# Lab notes: a minibinder for an enoyl-CoA hydratase-related protein

## The site and its chemical problem

The target is an enoyl-CoA hydratase-related protein from *Sphingoaurantiacus capsulatus*. The effects on binding are predicted by scoring interfaces that a model has generated, so structures and outcomes alike are computed, not measured.

Target sequence: GLMLAWVCDLIVASEDAFFQDPVVRMGIPGVEYFAHGFELPPRVAKEFLLLGERMPASRAYNFGMVNSVVPRDGLEEEVRRIANKLAEMPRLGLSLTKQAINHVEDLRGKRSAMDAVFHMHHFAHAQNDLVSGDSLAGLTGKSMASANKQDAGSKS

Starting binder, 66 residues: MDEELLRDIFKGFERYEVNEENKAVHVFRLNSRKLTPEEEEAAFRVLRELSEDSILIVIVDVPSAQ

This is the structural model for those sequences.
Amino acid sequence: GLMLAWVCDLIVASEDAFFQDPVVRMGIPGVEYFAHGFELPPRVAKEFLLLGERMPASRAYNFGMVNSVVPRDGLEEEVRRIANKLAEMPRLGLSLTKQAINHVEDLRGKRSAMDAVFHMHHFAHAQNDLVSGDSLAGLTGKSMASANKQDAGSKS
Amino acid sequence: MDEELLRDIFKGFERYEVNEENKAVHVFRLNSRKLTPEEEEAAFRVLRELSEDSILIVIVDVPSAQ
Repeated sequence: GLMLAWVCDLIVASEDAFFQDPVVRMGIPGVEYFAHGFELPPRVAKEFLLLGERMPASRAYNFGMVNSVVPRDGLEEEVRRIANKLAEMPRLGLSLTKQAINHVEDLRGKRSAMDAVFHMHHFAHAQNDLVSGDSLAGLTGKSMASANKQDAGSKS
Repeated sequence: MDEELLRDIFKGFERYEVNEENKAVHVFRLNSRKLTPEEEEAAFRVLRELSEDSILIVIVDVPSAQ
């Protein structure tokens, strides 16, 4: 679920929601969509990943990862408020603004960093497979695109 | 785009018109059920495609576990 939330532009969370990426104990450096250093300040990203503990929605809000936190029964009202406001905006203005923000992130190295970490993910899975014969421990939450690689290097 | 897949995976999937020419905002509710790795990858691809020309809003009301 974390990757699905992070690919979206805006996140509205309930007060009882939390986020977690607890795969370091499995030898995996986080989810494949590795946006942690861009969604969170560096020390917070390290805490989140190295400890693998839950981050409450309110804390994620304080770091700017989540746009709004409301009671569970207020979620639909808050989302409709935001969506209706966006629907009033000129479409070209929304599109260009989003592209500009994404371009700034790309210039800060987001795309390059995520590509590099993607390769680290596949290295970690290959190492798990070679050492334990159990690459499945790290494959839950992985994209199917990475499945082709494991067969070439699993055993010799 | 497969809207039926999105509605099955994302509870409360909705579309909003930004202007008269096309839809520009989509709203999803995450974590209505656990997804298989295949379902999650498929959902990710659909969201990436939608994101090309629309604004995506996600509701998180349960854990967003990996």

The site mixes two kinds of surface. One is greasy: target residues Met3, Leu4 and Val7 on a helix, a strand running from Leu10 to Ser14, and Leu75, Val79 and Ala83 on further helices. The other is charged, with target Arg72, Arg80, Arg91 and Lys98 spread around the greasy part and the acids Glu76 and Glu88 among them. A binder has to cover the first without stranding the second.

The starting binder lays its strand 3 (Leu56, Val58, Val60) alongside the target strand, backbone to backbone. Its helix 2 sets Phe44 among target Met3, Leu4, Val7 and Tyr33. Binder Glu14 and Asp61 form salt bridges with target Arg80 and Arg72. This design is the first reference, and each trial is compared with the reference of the moment.

## Loops, tail and central strand

Trial 1. Flagging E17Q+Q66N, one in the loop after strand 1 and one at the tail — predicted to be probably indistinguishable from the reference. Binder Glu17 only grazes target Ala87, and Gln17 has no steady partner. Residue 66 touches nothing before or after. With so little contact at either position, a neutral result is unsurprising. The reference stays.

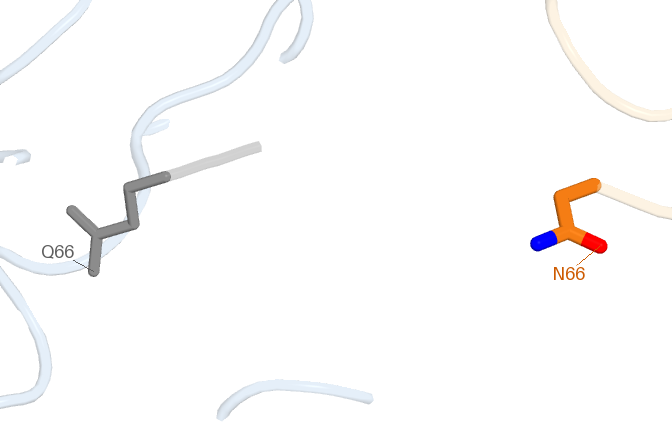
Close-up of Q66N, with the old binder laid onto the new pose (old side chain gray, new one orange, target residues blue); no target residue is close enough to be drawn. In every panel, a dashed line is a polar contact in that particular model; the text follows the consensus of the predictions, so the two can differ.

Trial 2. It would seem that F44Y+V58A, on helix 2 and strand 3, leaves predicted affinity for the target where it was. Tyr44 keeps target Met3, Val7 and Tyr33 but gives up Leu4. Ala58 keeps its backbone pairing with target Leu10 and Val12, and rests only on Cys8 where Val58 also covered Ala5 and Ile11. The retained ring and backbone pairing may be what holds the interface steady. The reference stays.

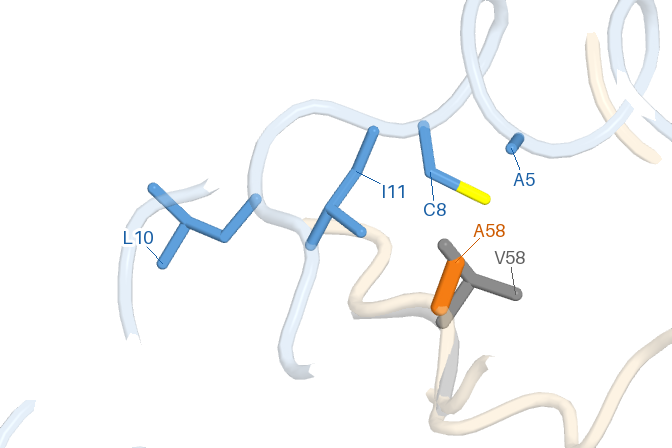
Close-up of V58A with target Ala5, Cys8, Leu10 and Ile11.

Trial 3. In the V18K+P63D variant, which alters two loops, the interaction with the target is predicted to be preserved. Val18 lies against target Ala87, Arg91 and Leu94; Lys18 moves to Glu88, a residue of opposite charge. Pro63 leaves target Phe18, and Asp63 forms a salt bridge with Arg72. Greasy contacts are traded for charged ones at both positions, which may be why the sum barely changes. The reference stays.

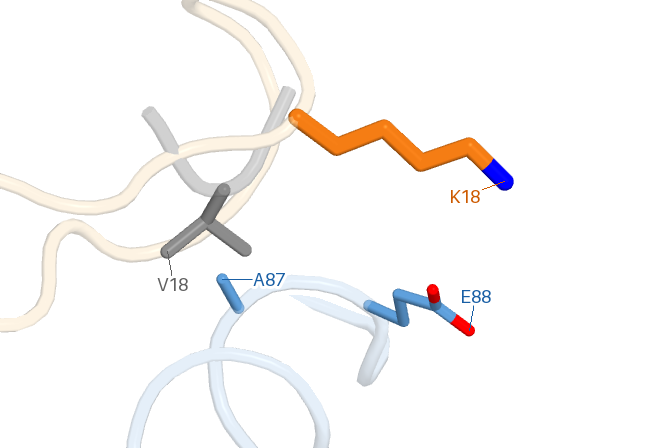
Close-up of V18K, with the old binder laid onto the new pose, and target Ala87 and Glu88.

Trial 4. Evaluated N19D+H26I, in the loop and on strand 2. This binder is predicted to bind as strongly as the reference. Asn19 only brushes target Arg91, and Asp19 loses even that. Residue 26 has no steady target contact as histidine or as isoleucine. Neither position seems to carry much of the interface, so the result fits. The reference stays.

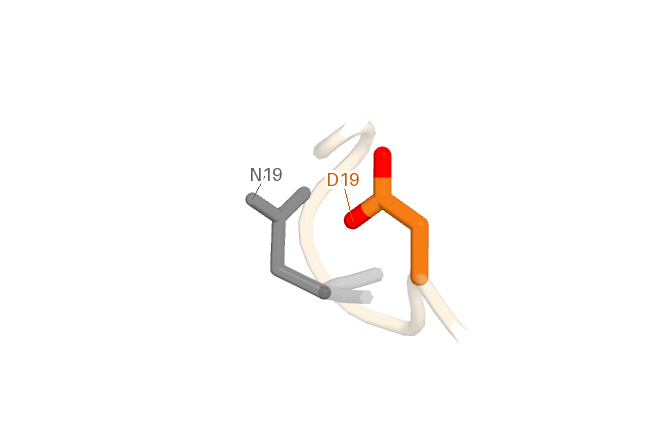
Close-up of N19D, with the old binder laid onto the new pose; no target residue is close enough to be drawn.

## The loop facing Arg91, and strand 2

Trial 5. If K23G+A24V goes ahead, the reference is expected to be outperformed as a binder of the target. Lys23 hardly meets target Arg91, whereas Gly23 pairs backbone to backbone with Met89. Val24 stays against Arg91, as Ala24 does. Around them, binder Glu17 gains a salt bridge with Arg91, and the backbones of Glu20 and Glu21 hydrogen-bond to the same arginine. Glycine is small and flexible, which may let the loop settle closer, though the two mutations are not separated. This pair is carried forward as the new reference.

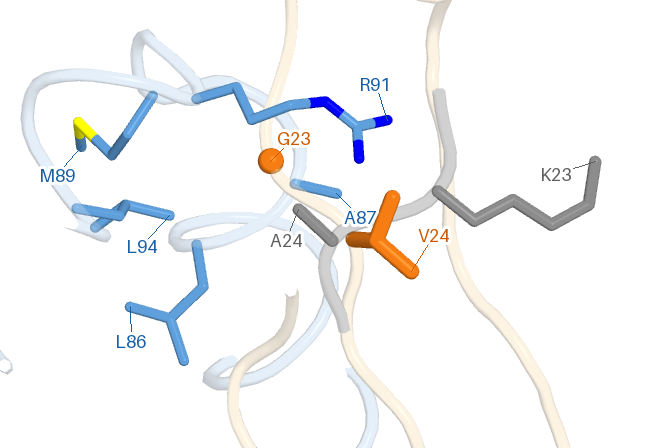
Close-up of K23G and A24V, with the old binder laid onto the new pose, and target Leu86, Ala87, Met89, Arg91 and Leu94.

Trial 6. Variant F28Y+D53R, on strand 2 and helix 2 -> predicted affinity loss. Tyr28 keeps target Cys8 and adds Leu4, including a hydrogen bond to its backbone. Arg53 sits at the margin of target Arg91, just as Asp53 does, but now with the same charge. That repulsion may contribute, though the pair does not isolate it. The loop's contacts with Arg91 through Glu17, Glu20 and Glu21 also disappear. The reference stays.

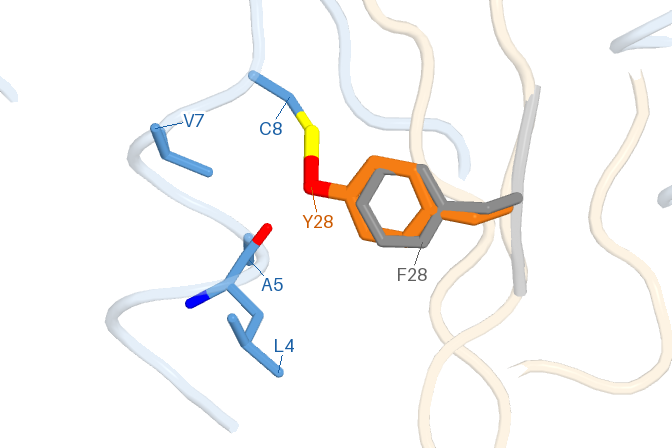
Close-up of F28Y with target Leu4, Ala5, Val7 and Cys8.

## Asp61, helix 2 and their neighbors

Trial 7. Flagging E52L+D61Y, at the end of helix 2 and in the loop after strand 3 — predicted to be probably far looser than the reference. Asp61 forms a salt bridge with target Arg72 and lies against Leu75. Tyr61 still covers both residues, but without a charge to answer the arginine, a likely part of the cost. Glu52 has only a passing contact with target Ser95, and Leu52 has none. The salt bridge from Glu17 to Arg91 goes too. The reference stays.

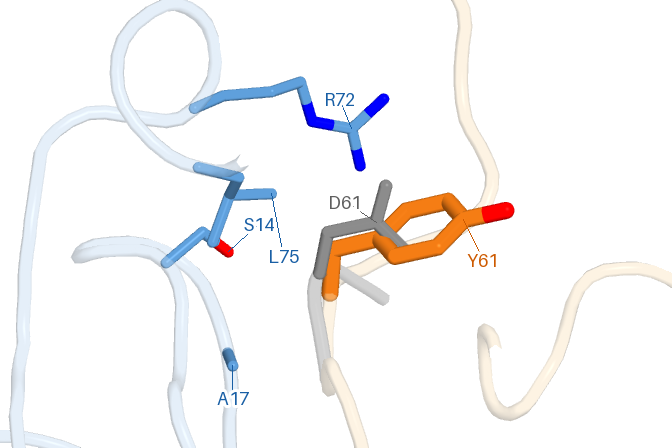
Close-up of D61Y with target Ser14, Ala17, Arg72 and Leu75.

Trial 8. It would seem that E40D+I59F, on helix 2 and strand 3, leaves predicted affinity for the target lower. Glu40 hydrogen-bonds to the backbone of target Gly1 and rests on Met3 and Leu4; Asp40 keeps only a faint touch of Leu4. Aspartate is the shorter acid, which may explain the lost reach. Phe59 keeps target Leu75 and Val79 and adds Val12 and Glu76, but this does not rescue the pair. The loop's contacts with Arg91 are also lost. The reference stays.

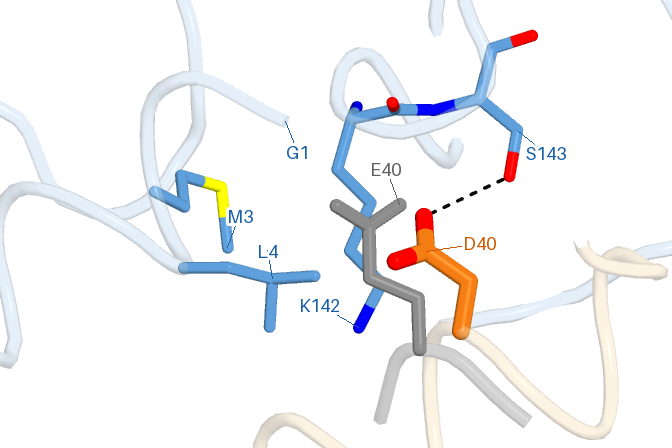
Close-up of E40D with target Gly1, Met3, Leu4, Lys142 and Ser143.

Trial 9. In the Y16Q+F44I variant, on strand 1 and helix 2, the interaction with the target is predicted to be weakened. Tyr16 hydrogen-bonds to target Arg80 and covers Ala83, while Gln16 finds no steady partner. Ile44 keeps target Met3 and Val7 but loses Leu4 and Tyr33. Both mutations remove an aromatic ring from the interface, a plausible shared cause. The neighboring salt bridge from Glu14 to Arg80 is missing as well. The reference stays.

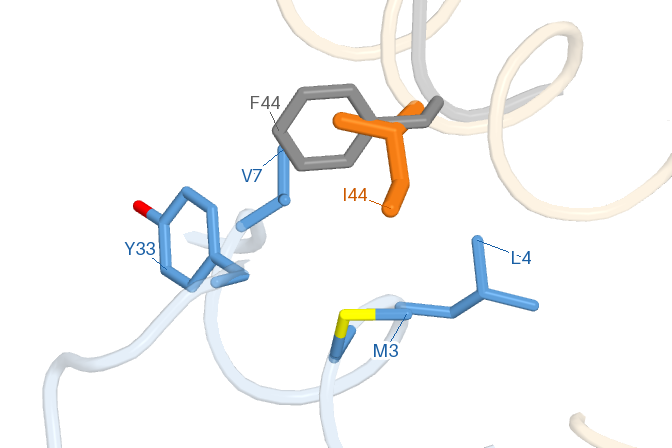
Close-up of F44I with target Met3, Leu4, Val7 and Tyr33.

Trial 10. Evaluated A43N+R48K, both on helix 2. This binder is predicted to bind more weakly than the reference. Asn43 makes fuller contact with target Leu4 than Ala43 does, but it sets a polar group against a greasy one, which may be a poor exchange. Lys48 stays on target Val7, as Arg48 does. Farther off, binder Phe10 leaves Leu4, and both Glu14 and Tyr16 lose their polar contacts with Arg80. The reference stays.

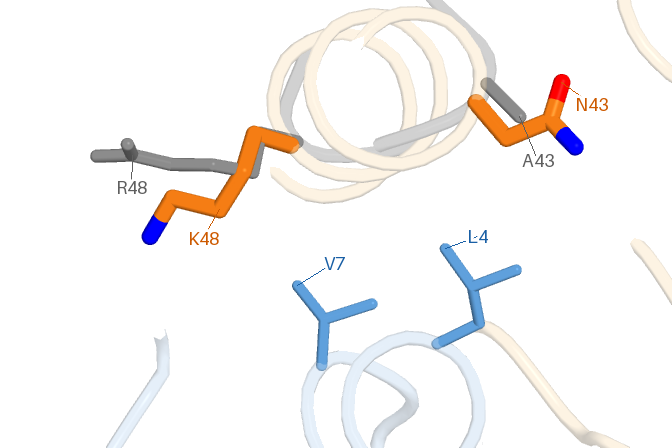
Close-up of R48K and A43N with target Leu4 and Val7.

Trial 11. If D53E+L56N goes ahead, the reference is expected to be the better binder of the target. The local contacts hardly change: Glu53 skirts target Arg91 as Asp53 does, and Asn56 keeps Cys8 and the backbone bonds to Asp9 and Leu10. Elsewhere, Glu17 loses its salt bridge with Arg91, and Phe28 leaves Cys8. Polar asparagine may suit the greasy side of this strand less well than leucine, but the contacts themselves do not settle the matter. The reference stays.

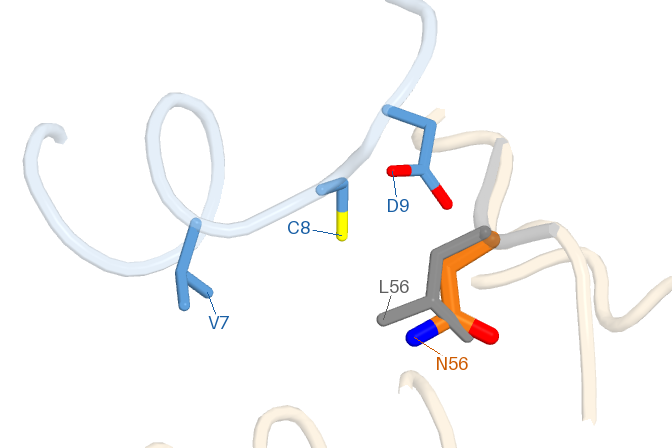
Close-up of L56N with target Val7, Cys8 and Asp9.

## The Arg91 loop and helix 2 revisited

Trial 12. Variant G23P+V24D, in the loop and at the start of strand 2 -> predicted affinity loss. Gly23 pairs with the backbone of target Met89. Pro23 loses that pairing and lies against Arg91 and Leu94 instead. Asp24 has an opposite charge to offer Arg91, yet it makes less contact than Val24 and forms no salt bridge. Rigid proline may prevent the loop from settling as it does with glycine. The contacts of Glu17, Glu20 and Glu21 with Arg91 vanish. The reference stays.

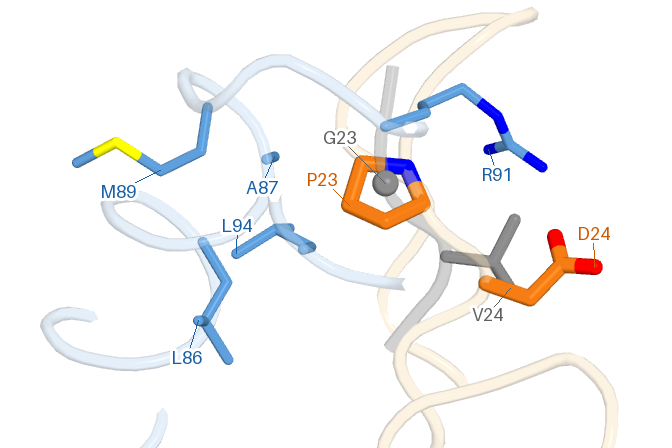
Close-up of G23P and V24D with target Leu86, Ala87, Met89, Arg91 and Leu94.

Trial 13. Flagging L47M+D53L, both on helix 2 — predicted to be probably looser than the reference. Locally the contacts look no poorer: Met47 keeps target Val7 and adds Leu4, and the backbone of Leu53 hydrogen-bonds to Arg91. The losses lie elsewhere, in the salt bridges from Glu14 to Arg80 and from Glu17 to Arg91. Leucine also removes a negative charge near Arg91, which may matter, but the pair leaves this open. The reference stays.

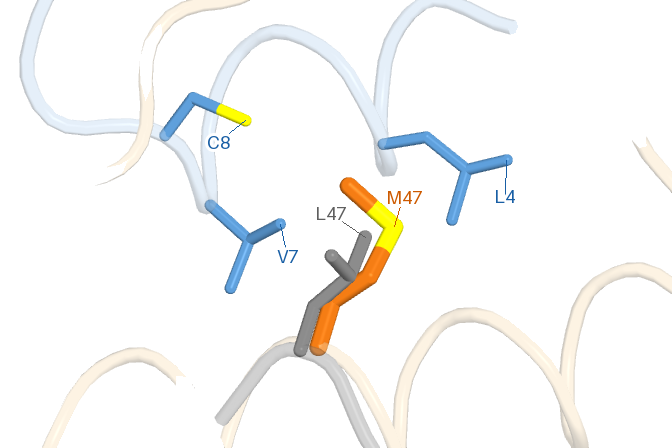
Close-up of L47M with target Leu4, Val7 and Cys8.

Trial 14. It would seem that E17Q+V18K, side by side in the loop, leaves predicted affinity for the target higher. Gln17 gives up the salt bridge with target Arg91 and only skims Ala87 and Arg91. Lys18 rests on Glu88 and pairs backbone to backbone with Ala87, where Val18 has only side-chain contact with the two. Opposite charges at Lys18 and Glu88 may help. Still, each mutation appears in an earlier neutral pair on the starting loop, so the gain may depend on Gly23 and Val24. The pair is carried forward as the new reference.

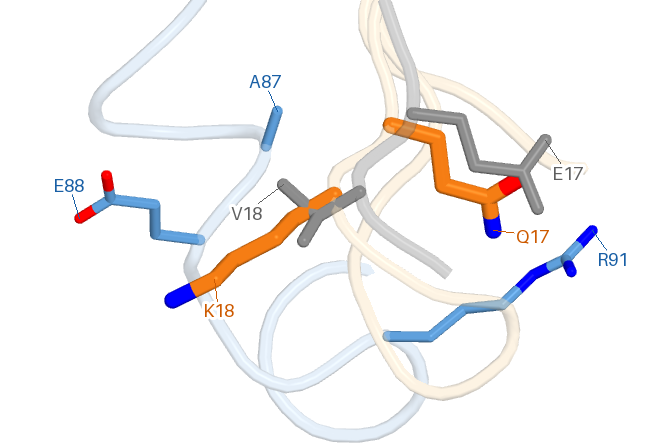
Close-up of V18K and E17Q with target Ala87, Glu88 and Arg91.

## Positions 17, 22, 31, 59 and 62

Trial 15. In the N22T+N31P variant, which changes two loops, the interaction with the target is predicted to be preserved. Asn22 hydrogen-bonds to the backbones of target Glu88 and Met89; Thr22 bonds to that of Ala87 while still resting on Glu88 and Met89. Both are small polar side chains, which may be enough here. Residue 31 meets nothing on the target in either form. The reference stays.

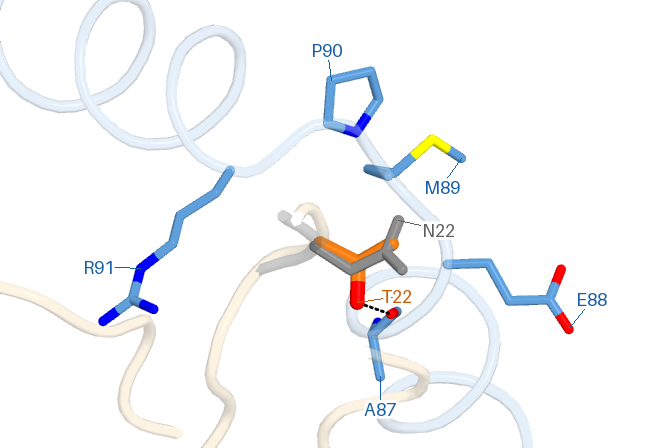
Close-up of N22T with target Ala87, Glu88, Met89, Pro90 and Arg91.

Trial 16. Evaluated Q17D+I59F, in the loop and on strand 3. This binder is predicted to bind as strongly as the reference. Asp17 has no steady contact, against Gln17's slight one. Phe59 retains target Leu75 and Val79 and reaches Val12 and Glu76. Lys18 exchanges its backbone pairing with Ala87 for a salt bridge with Glu88. A larger greasy side chain at 59 seems to fit, but its extra contacts bring no visible gain. The reference stays.

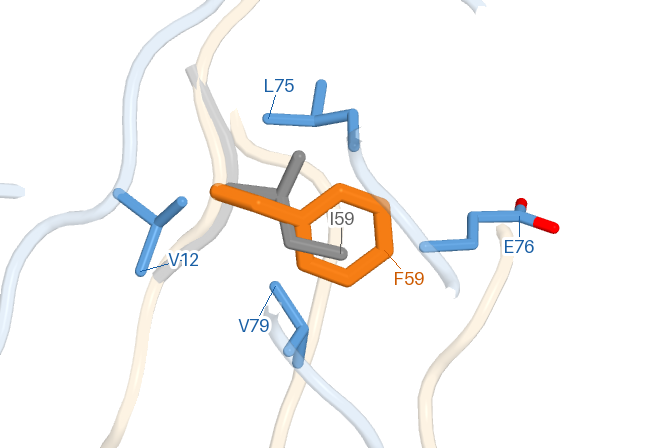
Close-up of I59F with target Val12, Leu75, Glu76 and Val79.

Trial 17. If Q17W+I59F goes ahead, the reference is expected to be matched as a binder of the target. Trp17, despite its size, just grazes target Ala87. Phe59 makes the same broader contacts as in trial 16. Val62 gains target Ala17 and Phe18, while Lys18 loses its backbone pairing with Ala87 and Val25 its contact there. These shifts may roughly cancel. The reference stays.

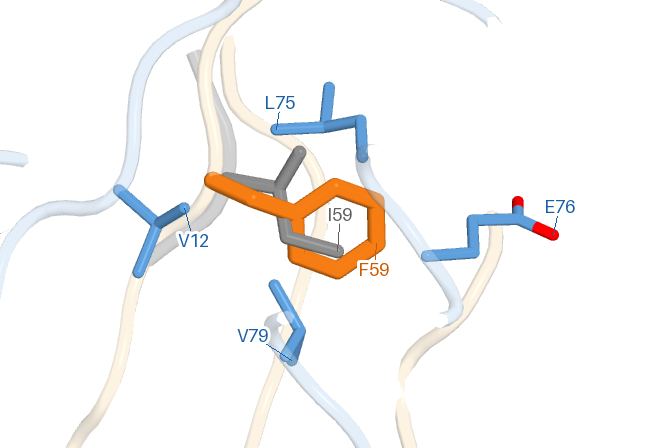
Close-up of I59F, here tried alongside Q17W, with target Val12, Leu75, Glu76 and Val79.

Trial 18. Variant N22T+V62K, in the loops after strands 1 and 3 -> predicted affinity parity. Thr22 again bonds to the backbone of target Ala87 and rests on Glu88 and Met89. Lys62 stays against target Asp16, as Val62 does. The charges are opposite, but no salt bridge appears, which may be why nothing is gained. The reference stays.

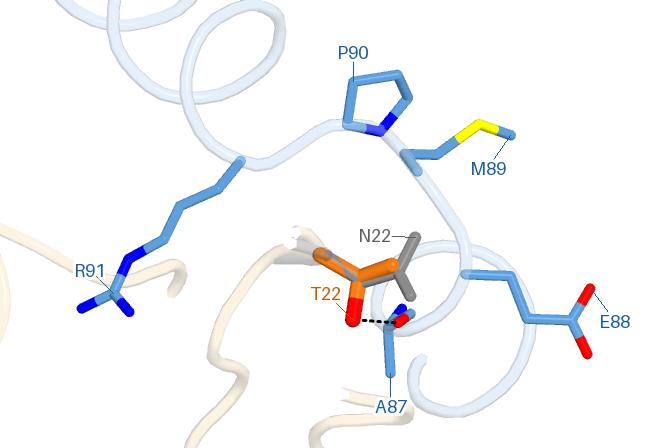
Close-up of N22T, here tried alongside V62K, with target Ala87, Glu88, Met89, Pro90 and Arg91.

## The best design

The best design is the reference set in trial 14. It carries E17Q+V18K+K23G+A24V and is predicted to bind more strongly than the starting binder.

Best binder: MDEELLRDIFKGFERYQKNEENGVVHVFRLNSRKLTPEEEEAAFRVLRELSEDSILIVIVDVPSAQ

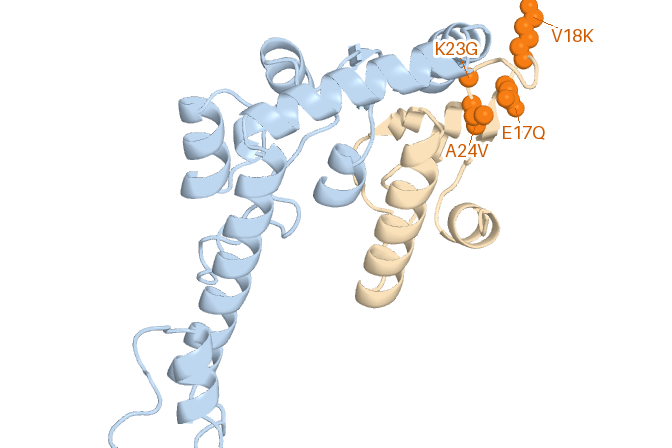
The whole final complex, target pale blue and binder pale orange, with the side chains that differ from the start as orange spheres.

## What this target wants from a binder

The predictions favor a greasy strand 3 paired with the target strand from Leu10 to Ser14. Leu56, Val58 and Val60 carry that pairing. Alanine is tolerated at 58 alongside F44Y, while asparagine at 56 appears only in a weaker pair. At 59, isoleucine serves well; phenylalanine is matched in two pairs and sits in one weaker pair, beside E40D.

On helix 2, position 44 favors an aromatic ring against target Met3, Val7 and Tyr33: tyrosine holds, and isoleucine appears in a loss. Glu40 looks worth keeping for its reach to Gly1. Asp53 is best left alone, since arginine, glutamate and leucine there all come with losses, though always beside a second mutation.

Charges should answer the target's arginines. An acid at 61 faces Arg72, and replacing it is part of the heaviest predicted loss. Glu14 faces Arg80, with Tyr16 beside it.

The loop from 17 to 24 is where the predicted gains arise. It favors glycine at 23, near Met89, and a small greasy residue at 24; proline and aspartate there, tried together, do worse. Lysine at 18 suits Glu88, at least on the improved loop. Position 17 accepts glutamine, aspartate or tryptophan, and position 22 accepts threonine, without clear change.

What to avoid, on this evidence, is removing the acid at 61, stiffening the loop at 23, or judging a mutation by its local contacts alone. Several weaker variants keep their own contacts and lose others farther away.